A tryptophan on one of the target's helices sat in the middle of the binding site, with a second tryptophan about a turn away and loops rich in acidic residues nearby. The target was a DUF5063 domain-containing protein from Chitinophagaceae, and the binder was a 70-residue minibinder. All structures and outcomes here were model predictions, and none came from experiment.

Target sequence: MTIDKLIEADSFVDFLKSVRDFCDFVENGKNDNNVAFLRLTQSHLQSLYFGGQKLQFVDLNYNLDFEEIMTKTQLDNILNRLADRLFNRFYWVIFEPSKDSGIEPVCGDLLDDLGDIYKDLKNSLLLFDKGTPAEIESAVWTFKWGFDNHWGNHCINATYALHYFIQGAA

Starting binder: MTKLEKMKEVAREILEIIEKNGVTTNNEIEIAPDDRGRMLKLAMRFSRLYGKNVARPLALRKVAREVVAA

Predicted complex (target, then binder):
Amino acid sequence: MTIDKLIEADSFVDFLKSVRDFCDFVENGKNDNNVAFLRLTQSHLQSLYFGGQKLQFVDLNYNLDFEEIMTKTQLDNILNRLADRLFNRFYWVIFEPSKDSGIEPVCGDLLDDLGDIYKDLKNSLLLFDKGTPAEIESAVWTFKWGFDNHWGNHCINATYALHYFIQGAA
Amino acid sequence: MTKLEKMKEVAREILEIIEKNGVTTNNEIEIAPDDRGRMLKLAMRFSRLYGKNVARPLALRKVAREVVAA
């Protein structure tokens, strides 16, 4: 699909808003109520996943590589703030449940899930906002690739874990 | 540097990780925990250059070998 058609579609506009809302929530959220924080987090992840399912690969005309924009220090600061708000982080999950090698449960980590989702989405968002055609193309392609192969997996796992953490906290 | 030359360079890095510390099973190659972040970046970069979504380590190894040999 061409980039102009893709970025003008309602589904992408809605997805991009969900990305901005999630990033703002992670960066600036001030909710001290544990249950409210967990519910808001899950709500953001559901919006991201719903929008992610509608993503399509854009045609790569420029096909340029771009350096990650967010620094390790910026990410670490975000992770520290999230850690302070997550009293329960660890859960059991089957790694790659559709494959034979994934039959044993592994220890999932909600902080790692949220950090990886944030890192992927924020880097692509910052690149998109730089606004050259090549940067926009790369960001849009990377949103879709990441949904299929990284941050989308984290969204599902984190949503699963949050369902049970919310029940336990209620 | 040409697209093909970039793609070969990325392919060689992918193969280095898989052959150094990868653990082959019947259905997949398990990437060592310390390599997973770098492998993710390489898989993404390779998929962009190759023009197809290729992210599974077993599939990456197959295609990366074909690209290096070309």

At the start, the binder's second helix laid L40, A43 and M44 against the target's W145, and S47 and R48 against its W141. Each trial made substitutions in the template, the best design up to that point.

## Trial 1: position 27

Per the model, binding after N to S at position 27 moved upward. This loop asparagine had hydrogen-bonded to the target's D100, whereas the serine held no steady contact. Any benefit was probably indirect: the binder's M44 now reached target W141, and its R56 paired with target E96. This variant became the template.

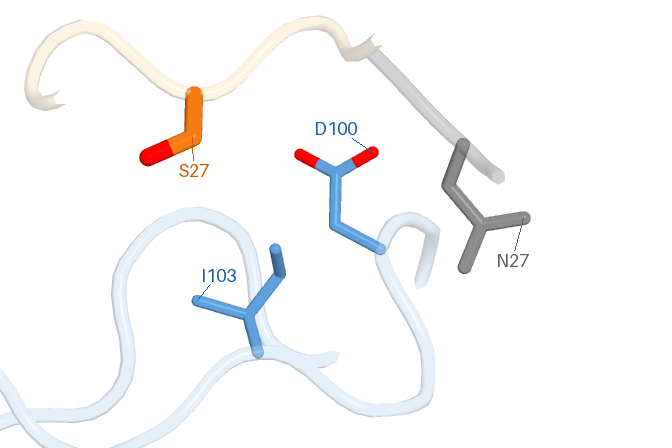
N to S at position 27 beside target D100 and I103, with the old side chain gray, the new one orange and target residues blue. These views use one predicted model apiece and draw its polar contacts as dashes; only those that persist from model to model count as bonds in the text.

## Trial 2: position 34

With D to E at position 34, predicted affinity seemed the same as the template's. Neither acid engaged the target from this spot on the second helix, and the template was unchanged.

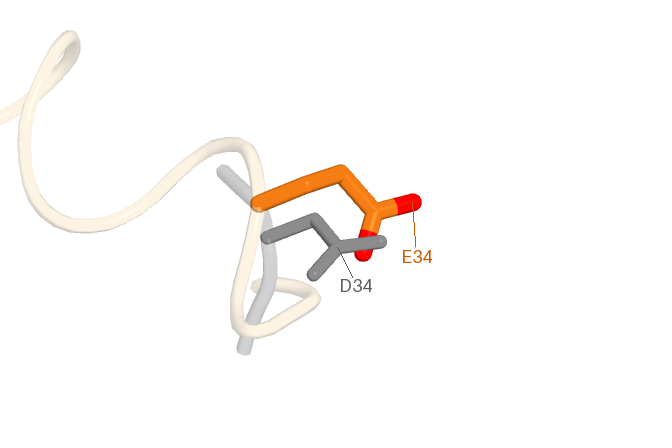
D to E at position 34, with no target residue near enough to draw.

## Trial 3: positions 25 and 35

Together, T to R at position 25 and D to A at position 35 appeared beneficial to predicted binding. The threonine, on the first strand, had made no lasting contact, but the arginine lay against target F95 and formed a salt bridge with E104. The binder's N26 also gained hydrogen bonds to the target backbone at F95 and E96. Position 35 stayed out of contact, making arginine the likelier contributor, though it was not tested alone. Both substitutions were kept.

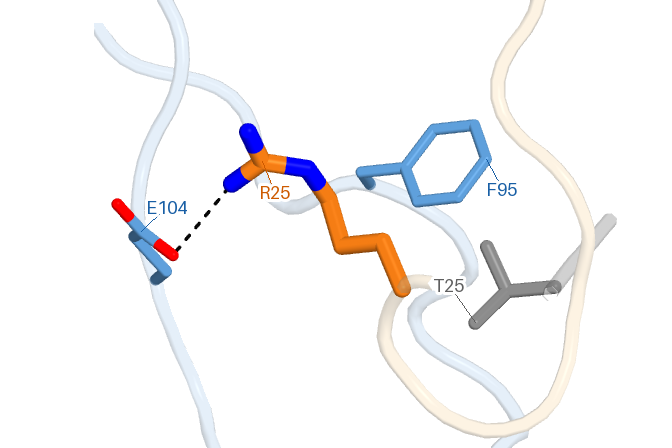
T to R at position 25, with target F95 and E104.

## Trial 4: positions 25 and 26

The variant with R to T at position 25 and N to E at position 26 was predicted to bind far more weakly than the template. Threonine gave up both arginine contacts. The asparagine had hydrogen-bonded to the target backbone at F95, E96 and S101, while glutamate merely rested against E96. It cannot donate such bonds and brought negative charge to an acidic loop, which plausibly added to the loss.

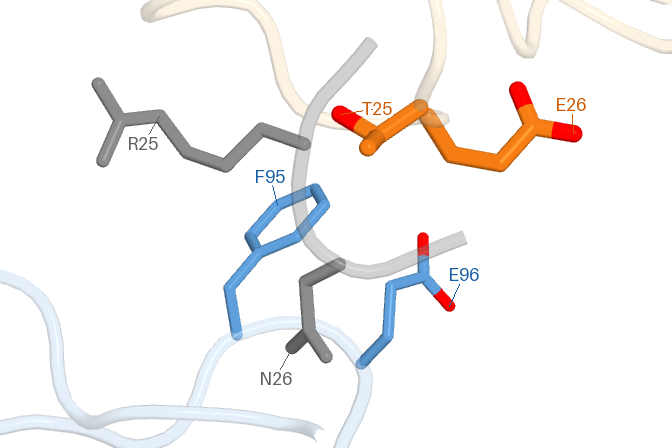
R to T at position 25 and N to E at position 26, with target F95 and E96.

## Trial 5: position 44

Checked in silico, M to F at position 44 looked like a large downgrade. The ring kept methionine's contacts with target W141, T142 and W145, and added F66. However, the binder's R25 lost target F95 and E104, suggesting that accommodating the ring disturbed this template's hold on the loop.

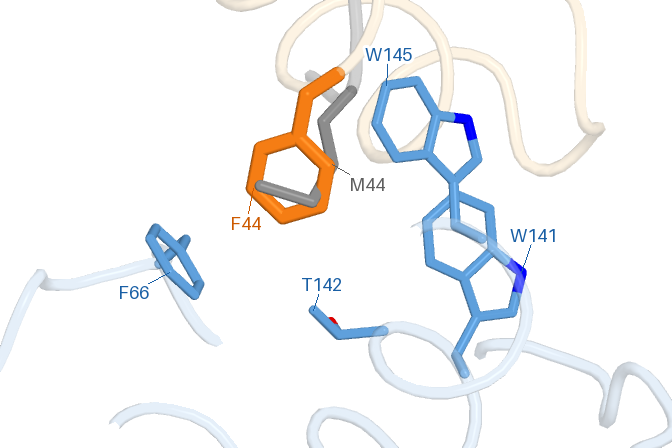
M to F at position 44, with target F66, W141, T142 and W145.

## Trial 6: positions 27 and 44

Against S to T at position 27 with M to L at position 44, the template was predicted to remain much the better binder. Serine had come to contact target K99 and S101, which threonine only grazed. Leucine kept both target tryptophans but lost T142. The pose shifted as well, and neither substitution could be blamed separately.

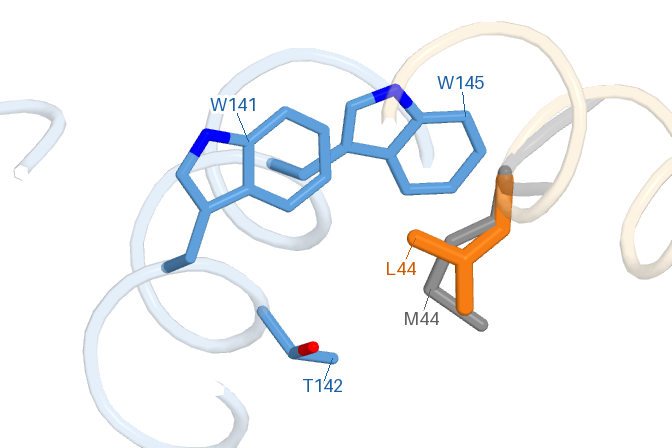
M to L at position 44, with target W141, T142 and W145.

## Trial 7: positions 27 and 56

After S to G at position 27 and R to D at position 56, modelled binding moved downward. In the binder's loop at 56, aspartate traded a salt bridge with target E96 for one with K99, removing a like-charge encounter. But glycine lost serine's contacts, the binder shifted, and its R25 let go of target F95 and E104.

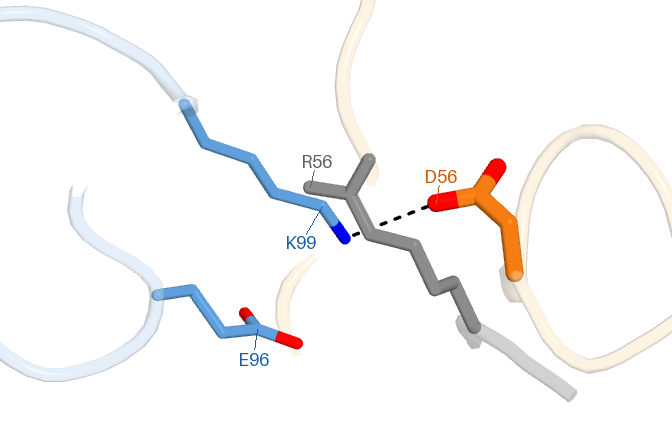
R to D at position 56, with target E96 and K99.

## Trial 8: positions 25 and 26

With R to M at position 25 and N to Q at position 26, computed affinity seemed far lower. Methionine could not form the salt bridge and only brushed target E96. Glutamine retained the amide but none of asparagine's hydrogen bonds, so side-chain length may have mattered here.

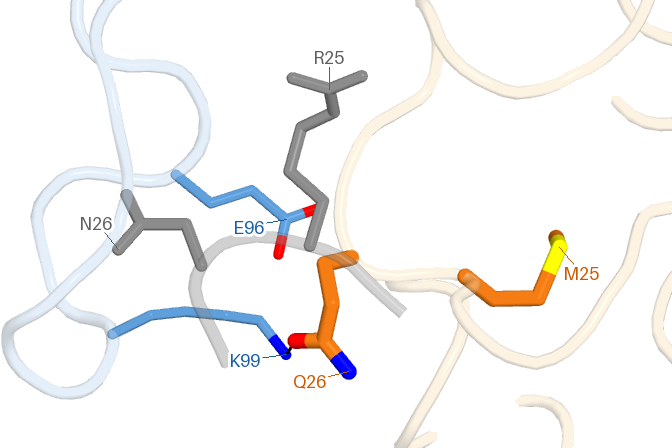
R to M at position 25 and N to Q at position 26, with target E96 and K99.

## Trial 9: positions 27, 40 and 47

Combining S to L at position 27, L to N at position 40 and S to M at position 47 appeared severely detrimental to predicted binding. No reliable pose emerged, so new contacts could not be read. The variant had removed a leucine covering target W145 and H150, and a small hydroxyl side chain that hydrogen-bonded to W145. Either might have been costly.

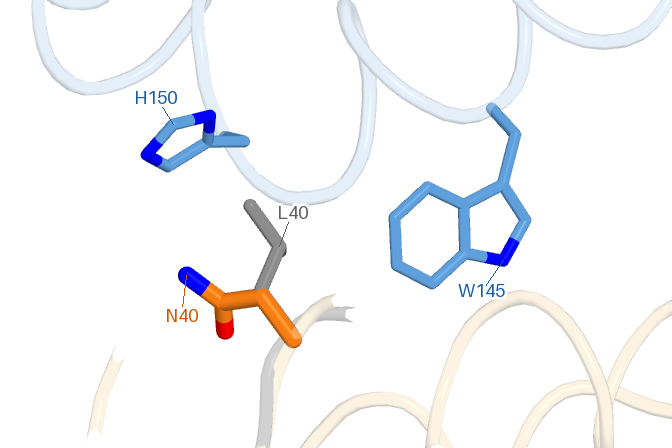
L to N at position 40, laid onto the template's pose beside target W145 and H150.

## Trial 10: positions 25 and 41

Carrying R to E at position 25 and K to R at position 41, this variant was a far weaker binder in the model. Position 41, on the second helix, hardly engaged the target with either residue. Reversing the charge that had paired with target E104 was the likelier cause, and the binder's N26 also lost backbone partners.

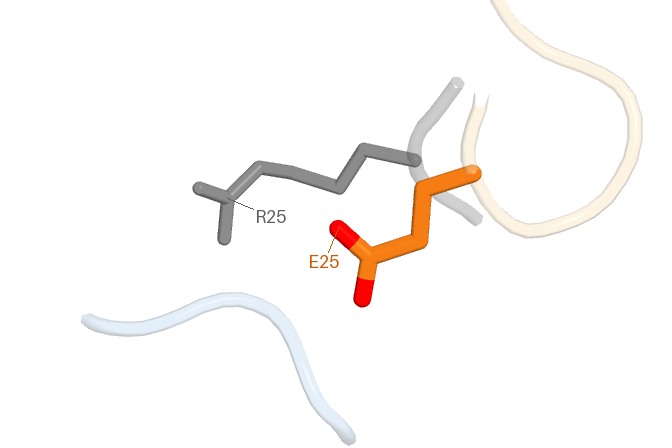
R to E at position 25, with no target residue within drawing range.

## Trial 11: positions 40 and 48

In silico, L to K at position 40 with R to L at position 48 looked like a downgrade. Lysine exchanged packing against target W145 and H150 for a hydrogen bond to the N149 backbone. Leucine at 48 still met target L60 and W141, but could not reproduce arginine's salt bridge with D65 or its hydrogen bonds to S138 and T142. The pose also moved.

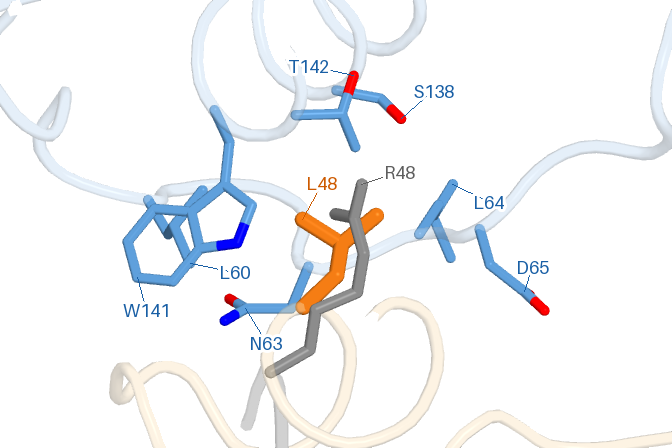
R to L at position 48, with target L60, N63, L64, D65, S138, W141 and T142.

## Trial 12: positions 30, 44 and 56

With E to K at position 30, M to F at position 44 and R to D at position 56, the template was predicted to be outperformed. On the second strand, glutamate had simply lain against target F95. Lysine instead paired with E104 and hydrogen-bonded to the backbone of S101 and G102. Phenylalanine again reached target F66, and aspartate paired with K99.

Those last two substitutions had each appeared in variants predicted to bind less well. As the pose shifted, the binder's R25 again lost target E104, but this time K30 took it over, which may explain the difference. All three were carried forward.

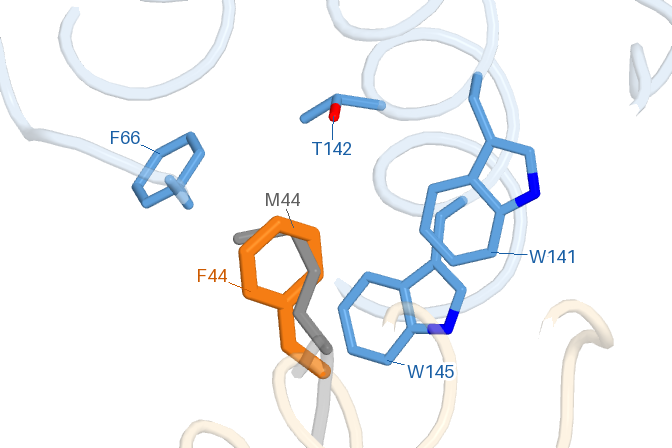
M to F at position 44, among target F66, W141, T142 and W145.

## Trial 13: position 70

Per the model, A to L at position 70 moved binding neither up nor down. The binder's last residue made no steady target contact in either form, and alanine stayed.

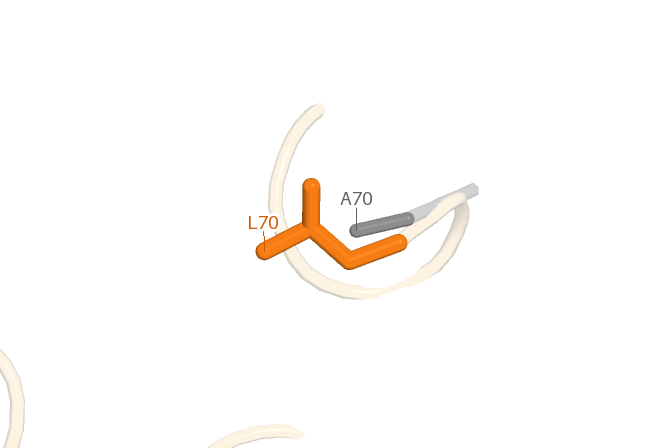
A to L at position 70, with no target residue close enough to show.

## Trial 14: positions 28 and 44

With E to Q at position 28 and F to L at position 44, predicted affinity seemed lower. On the second strand, glutamine preserved the contacts with target K99 and D100 and added a hydrogen bond to the S101 backbone. Leucine kept only target W145, losing F66, W141 and T142, so an underfilled aromatic patch was the more plausible cause.

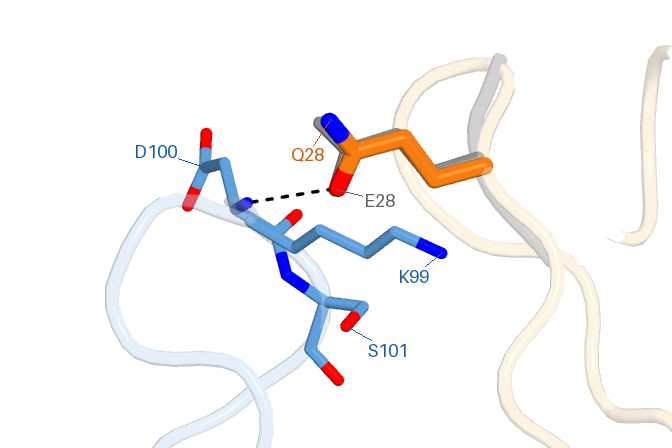
E to Q at position 28, with target K99, D100 and S101.

## Trial 15: position 53

N to D at position 53 appeared inconsequential for predicted binding. Both loop residues lay against target F57 and W145 and hydrogen-bonded to W145 and N149. The new charge near target D148 had no evident cost, but asparagine was retained.

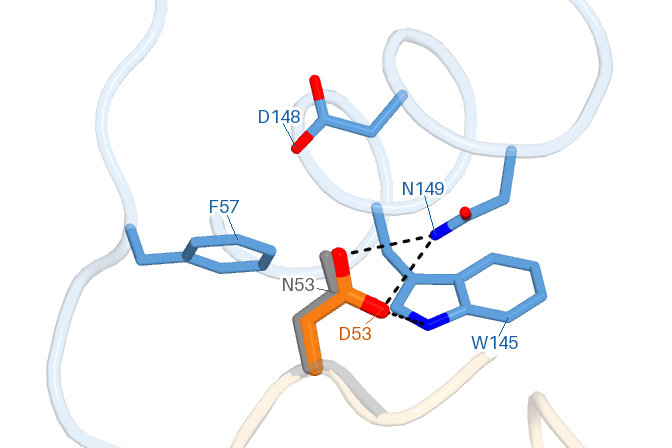
N to D at position 53, with target F57, W145, D148 and N149.

## Trial 16: positions 7 and 25

The variant with M to L at position 7 and R to T at position 25 was modelled as about equivalent to the template, and was not adopted. Position 7, on the first helix, was out of contact throughout. Arginine had by now only been resting against target S101, and was probably dispensable because the binder's K30 paired with E104.

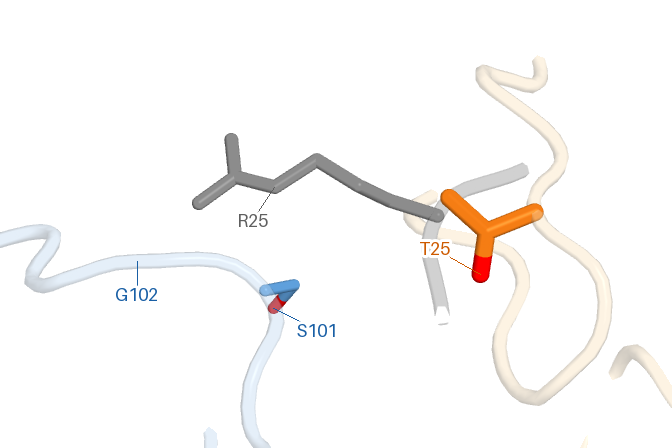
R to T at position 25, with target S101 and G102.

## The resulting design

The best design came from trial 12 and combined the substitutions of trials 1, 3 and 12. It was predicted to bind far better than the start, with a confidently modelled interface.

Final binder: MTKLEKMKEVAREILEIIEKNGVTRNSEIKIAPDARGRMLKLAFRFSRLYGKNVADPLALRKVAREVVAA

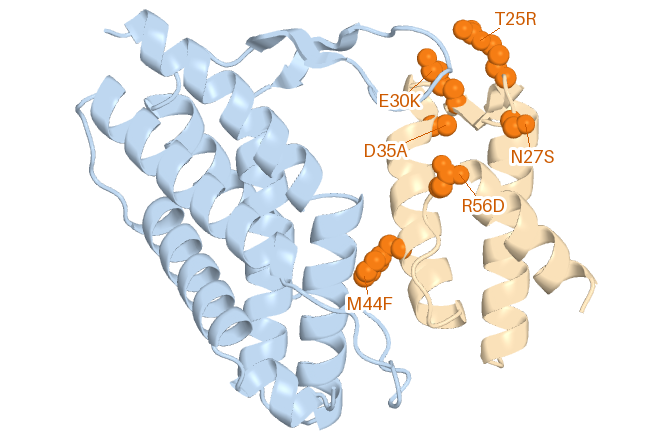
The final complex, with the target pale blue, the binder pale orange and side chains differing from the start as orange spheres.

## What the target wants

The predictions favored covering the target's W141 and W145 with the binder's second helix: leucine at 40, a large hydrophobic residue at 44 and a small hydrogen-bonding serine at 47. Phenylalanine at 44 was favored only alongside K30 and D56. Arginine at 48 supplied both packing and hydrogen bonds, while position 53 accepted asparagine or aspartate.

At the target's loop from F95 to E104, the predictions favored a basic residue reaching E104, first binder R25 and later K30 with R36. Asparagine at 26 bonded to the loop's backbone, serine was preferred at 27, and the binder's D56 and K6 complemented target K99 and D65.

The predictions argued against variants that left target E104 without a partner, lengthened the side chain at 26, or put a polar residue at 40 or leucine at 44 or 48, although most of that evidence came from combined substitutions. Changes away from the interface, at positions 34 and 70, offered no predicted gain.